Engineer: The target is an RNA 2',3'-cyclic phosphodiesterase from Nitrososphaerota, and the design is an 82-residue minibinder.

Target sequence: MSGELIRCFVAIDVFTPEIVRTVTGLGRELEEAGLVGKVVDPESLHITLQFLGEIGKDLVERVKEELSRIEFRPFPIRLEGVGYFPGGGRINVVWIGVRDPSGELHRLQGEVSSRLGALGLRPDKEFRPHITFFRVKSVRNKPQVLEAITRRANFEVGELTVDRFKLKRSVLRPEGPLYSDLLVVRANRGEETSGPGLTG

Starting binder: RYLIVENYIILLDKRVFIKNENGKIIAFAVLVFDLETEKYFILFAEQDPDDGIFFVQAFDLEGKQIEVDPADKLAYYALKNQ

What is the site like?

Analyst: It is mostly strands, rich in basic residues such as Arg7, Arg135 and Lys137, with nonpolar patches at Phe51 and Leu172. All structures and binding effects here are computed rather than measured.

Engineer: What does F44D do, in the binder's fifth strand?

Analyst: Predicted affinity is about the same. Phe44 only grazes target Arg90, and aspartate finds no lasting partner, so this position seems peripheral. The starting design remains our reference, the best design so far.

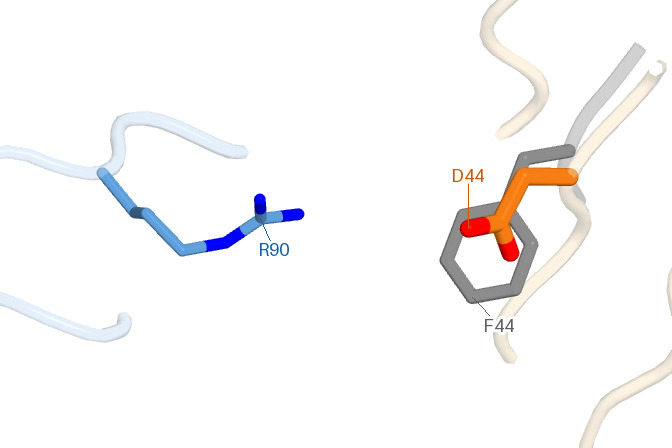
F44D near target Arg90, with the old side chain gray, the new one orange and the target blue. These views use one predicted model apiece and draw its polar contacts as dashes; a bond that most other predictions lack is treated as absent in the text.

Engineer: And D51E, in the loop after that strand?

Analyst: That is a predicted loss, so Asp51 stays. It forms a salt bridge with target Arg135, rests against Phe9 and Tyr179, and hydrogen-bonds to Tyr179 and, through its backbone, Ser170. Glutamate keeps the bridge and the Tyr179 bond and reaches target His46, but gives up the original packing and the Ser170 bond. With charge unchanged, its extra length probably fits poorly.

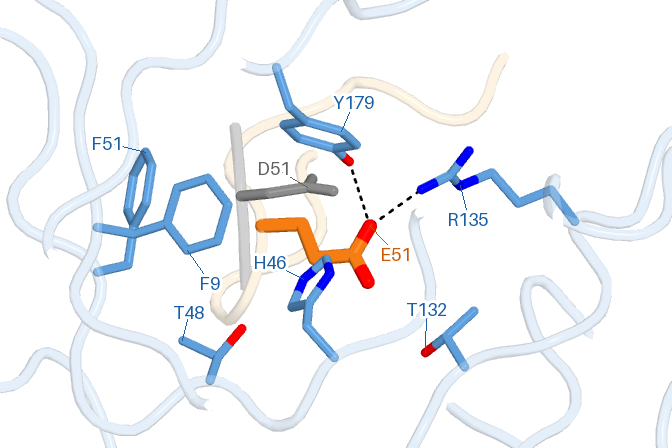
D51E among target Phe9, His46, Arg135 and Tyr179.

Engineer: How about F54Y+E67D+Y77E, spanning the sixth strand, a loop and the helix?

Analyst: The predicted effect is neutral, and the reference stands. Tyr54 sits more fully against target Leu172. The shorter Asp67 loses target Val36 and the Arg140 salt bridge, while Glu77 drops the ring's contact with target Pro174. These changes may offset one another, or each may matter little.

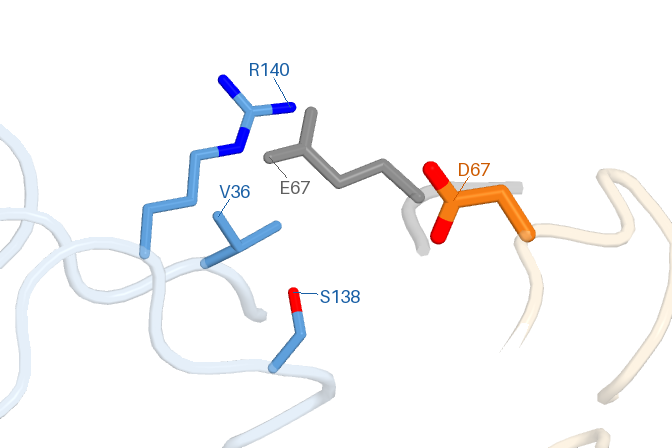
E67D beside target Val36, Ser138 and Arg140.

Engineer: What happens with F44W+D48F+D72Q?

Analyst: Predicted affinity is lower, and the mutant is set aside. Its placement is too uncertain to describe new contacts. In the reference, strand residue Asp48 pairs with target Arg135, and helix residue Asp72 with target Lys38 and Lys137. Removing those charges plausibly hurts, though no mutation is isolated.

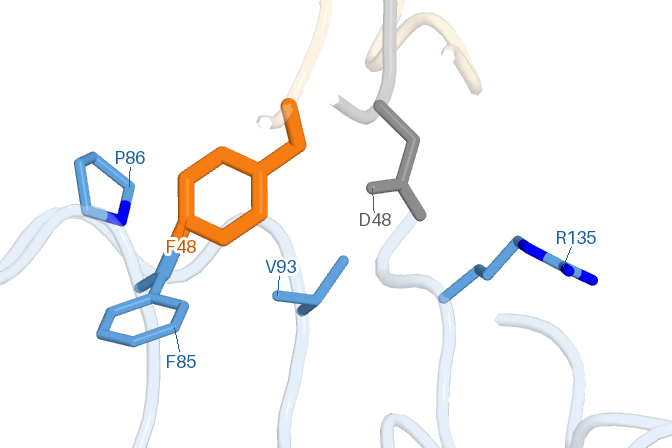
D48F with target Phe85, Pro86, Val93 and Arg135.

Engineer: What about F55N, in the sixth strand?

Analyst: The modelled interface improves greatly, making this the reference. Phe55 lies against target Asn92 and Val93, whereas asparagine hydrogen-bonds to target Arg135. Binder Val56 and Gln57 also gain backbone-involving hydrogen bonds with target Lys137 and Val136, respectively. A smaller, polar residue may let the binder's strand settle closer to the target's.

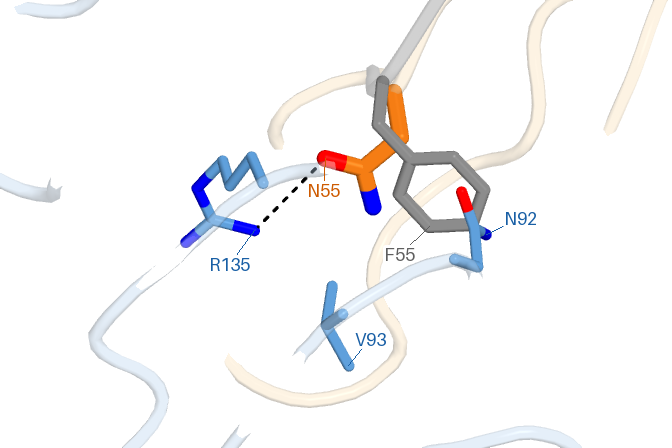
F55N beside target Asn92, Val93 and Arg135.

Engineer: From there, what does N20F+D48W+N55S give?

Analyst: A large predicted loss, so none is kept. Trp48 lies against target Phe85, Pro86, Asn92 and Val93, Ser55 touches Asn92, and Phe20 has no stable partner. Positions 48 and 55 both lose their links to target Arg135, and binder Asp50 loses its bridge to target Lys125. The added nonpolar contact apparently cannot replace that polar network.

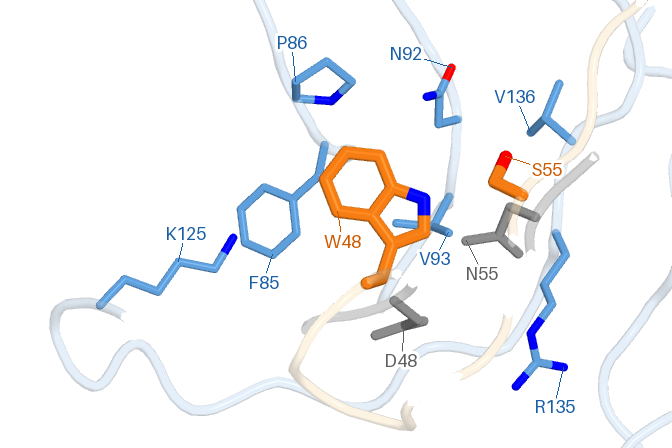
D48W+N55S among target Phe85, Pro86, Asn92, Val93 and Arg135.

Engineer: And I53A, early in the sixth strand?

Analyst: Predicted affinity is higher, and Ala53 joins the reference. Isoleucine presses against target Arg135 and Pro177, which alanine only brushes. Binder Asp51 gains a hydrogen bond to target His46 but loses its Ser170 bond and Tyr179 packing, and binder Val56 loses its backbone bond. Less crowding is possible, but the contacts don't clearly explain the gain.

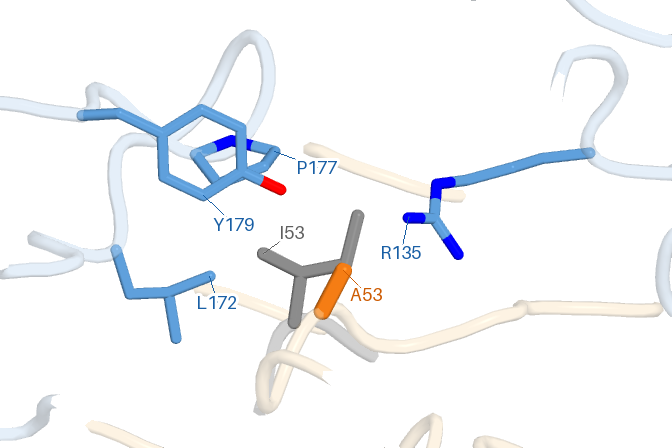
I53A near target Arg135, Leu172, Pro177 and Tyr179.

Engineer: How does E6D fare?

Analyst: The modelled interface is essentially unchanged, so Glu6 stays. Neither acid engages the target steadily from this loop, which presumably makes the difference in length unimportant.

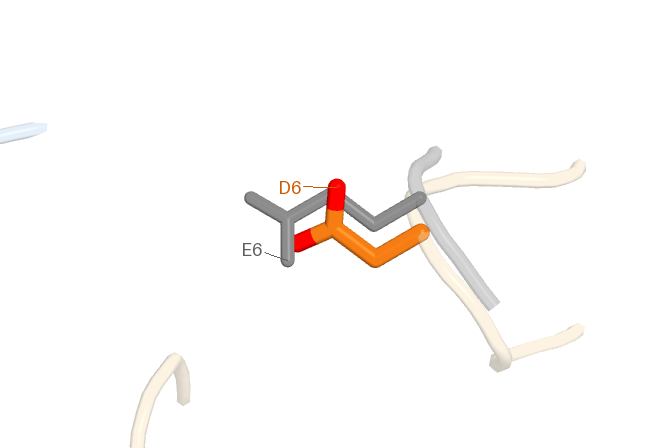
E6D, with no target residue near enough to draw.

Engineer: What about D50I+E67K+Y77L?

Analyst: The predicted effect is strongly negative, and the reference holds. The mutant has no reliable docked arrangement. In the reference, loop residue Asp50 bridges to target Lys125 and hydrogen-bonds to His130, which an isoleucine side chain cannot do. Lys67 also puts a positive charge where glutamate pairs with target Arg140, and Leu77 replaces a ring resting on target Pro174. Any of these could contribute.

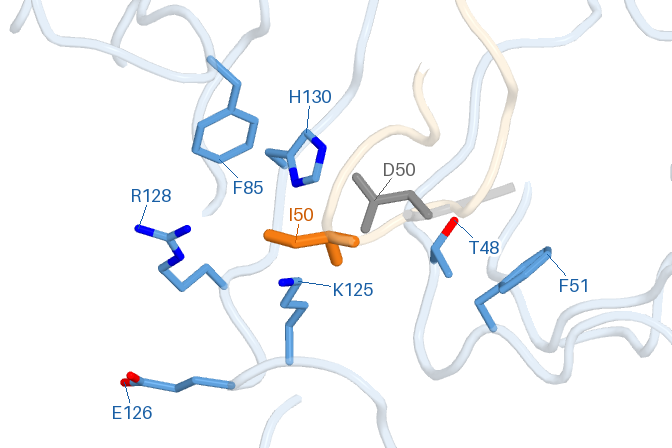
D50I among target Thr48, Phe51, Lys125 and His130.

Engineer: And K24R+Q47E+Q65N?

Analyst: This brings a predicted gain, and all three enter the reference. In the fifth strand, Glu47 retains contact with target Phe51 and adds a salt bridge to Arg7. Loop residue Arg24 leans on target Glu54, though close to the like-charged Arg7. Asn65, in another loop, keeps its bond to the backbone of target Lys137 but loses that to Val139. Binder Val56 regains its backbone bond, and binder Lys73 makes one with target Pro174. The new charge pair is an appealing explanation, but credit belongs to the set.

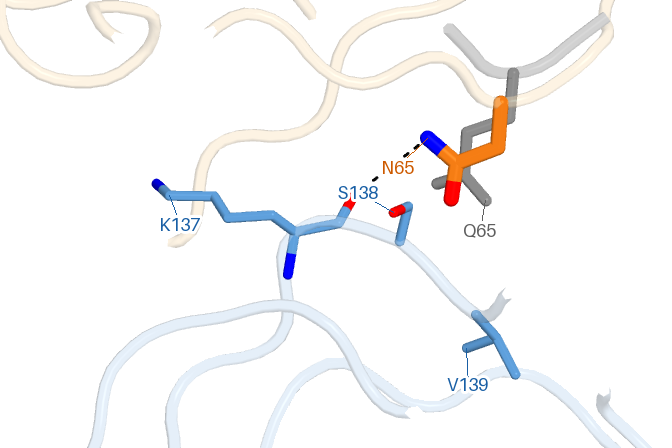
Q65N alongside target Lys137, Ser138 and Val139.

Engineer: What comes of D51E+G52Y+Y76L?

Analyst: The modelled interface deteriorates sharply, so the mutant is dropped. Tyr52 adds packing against target Phe9, Phe51 and Ser170, and Leu76 keeps the old tyrosine's partners. However, Glu51 lacks aspartate's contacts with target Phe9 and His46, and both it and binder Asp48 lose their bridges to target Arg135. A ring replacing glycine, next to a lengthened acid, may displace the loop.

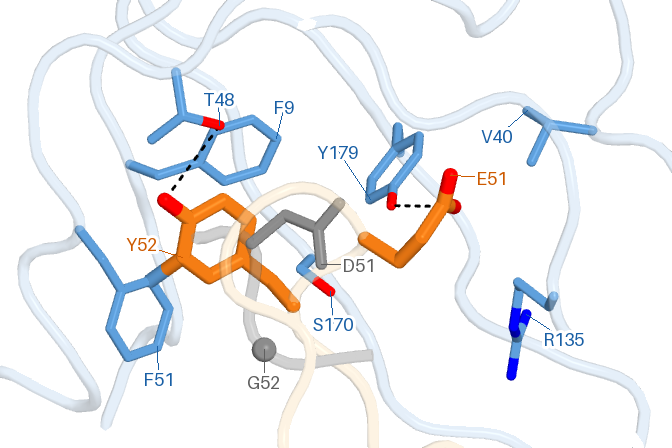
D51E+G52Y among target Phe9, Phe51, Arg135, Ser170 and Tyr179.

Engineer: How about R24N+D50G+F54Y?

Analyst: Predicted affinity is much lower, leaving the reference in place. Gly50 makes backbone hydrogen bonds to target His46 and Thr48, but has no side chain for Lys125 or His130. Asn24 bonds to the backbone of target Glu54, and Tyr54 adds contact with target Arg7. Losing Asp50 is a reasonable suspect, since glycine removes charge and can loosen a loop, but it isn't tested alone.

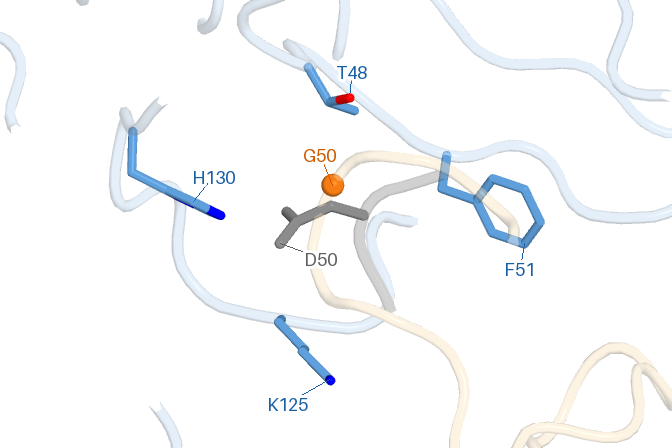
D50G with target Thr48, Phe51, Lys125 and His130.

Engineer: And D51Y+E67D+L79I?

Analyst: The predicted loss is large, and nothing carries forward. Tyr51 lies against target Arg135 and Pro177, without the salt bridge or His46 bond, and binder Asp50 loses its backbone bond to target Thr48. Asp67 still pairs with target Arg140 but leaves Val36, while Ile79 in the helix loses a marginal touch on target Leu172. The result is consistent with position 51 needing a short acid, though it doesn't prove that.

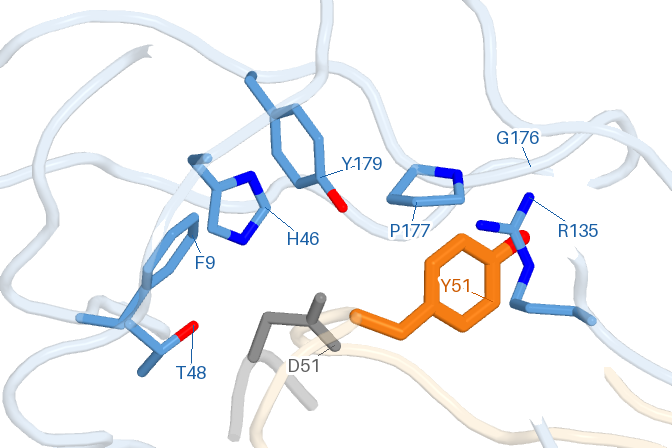
D51Y among target Phe9, His46, Arg135, Pro177 and Tyr179.

Engineer: What does N20A do?

Analyst: Predicted affinity hardly moves, and the reference keeps Asn20. Neither side chain has a persistent target contact from this loop, so there seems little to lose or gain.

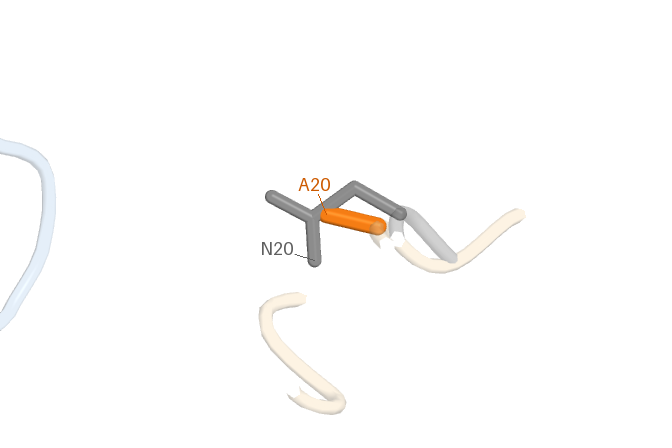
N20A, with no target residue within drawing distance.

Engineer: And F54E, in the sixth strand?

Analyst: Its predicted effect is strongly negative, so Phe54 stays. Both side chains touch target Leu172, but a carboxylate is a poor partner for leucine. Elsewhere, binder Lys73 loses its bond to target Pro174, binder Arg24 shifts from target Glu54 to Asp124, and binder Asn55 gains bonds to target Asn92. The ring may help seat the binder, which would fit tyrosine being tolerated in the earlier neutral mutant.

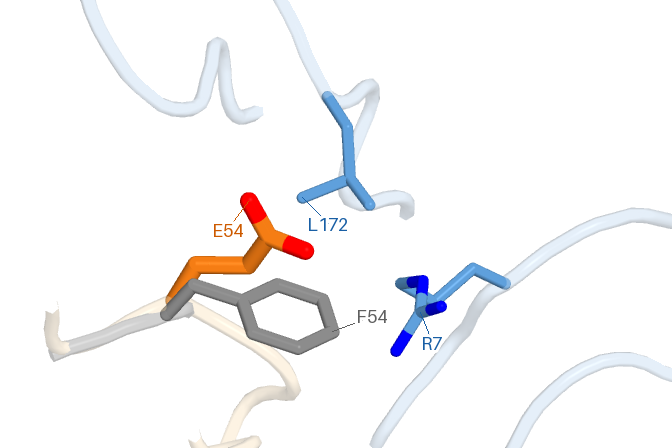
F54E near target Arg7 and Leu172.

Engineer: Which design is best overall?

Analyst: The one carrying K24R+Q47E+I53A+F55N+Q65N. Its predicted affinity is much higher than the starting design's, and its interface is modelled with confidence.

Final binder: RYLIVENYIILLDKRVFIKNENGRIIAFAVLVFDLETEKYFILFAEEDPDDGAFNVQAFDLEGKNIEVDPADKLAYYALKNQ

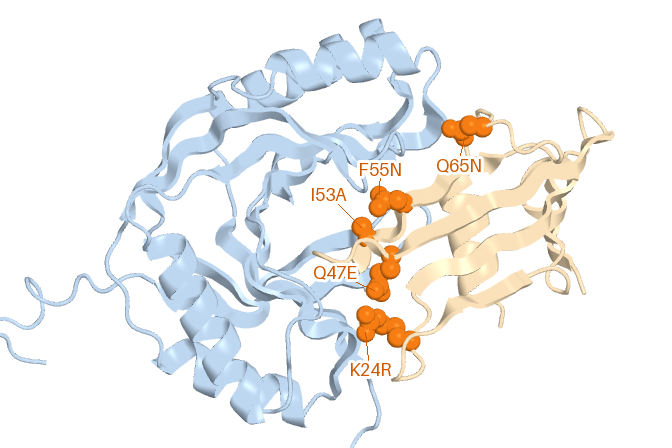
The final complex, with the target pale blue, the binder pale orange and the mutated side chains as orange spheres.

Engineer: So what does this target want from a binder?

Analyst: The predictions favor an acidic strand and loop facing its basic residues. Binder Glu46 pairs with target Arg90, Glu47 with Arg7, Asp50 with Lys125, and both Asp48 and Asp51 with Arg135. The evidence is clearest at 51, where even glutamate lowers predicted affinity. Support for 47, 48 and 50 comes from combined mutations, and for 46 from contacts alone.

Along the binder's next strand, they favor small residues at 52 and 53, an aromatic ring at 54 against target Leu172, and asparagine at 55 for target Arg135, although position 52 is never changed alone. Farther along, binder Asn65 bonds to the target backbone, Glu67 and Asp72 meet more positive charges, and Tyr76 and Tyr77 cover target Pro174. Binder positions 6, 20 and 44 appear tolerant of the single mutations tried.

The predictions argue against charge at 54, bulk at 51 and 52, and exchanging the central acids for hydrophobic residues, even when that adds packing.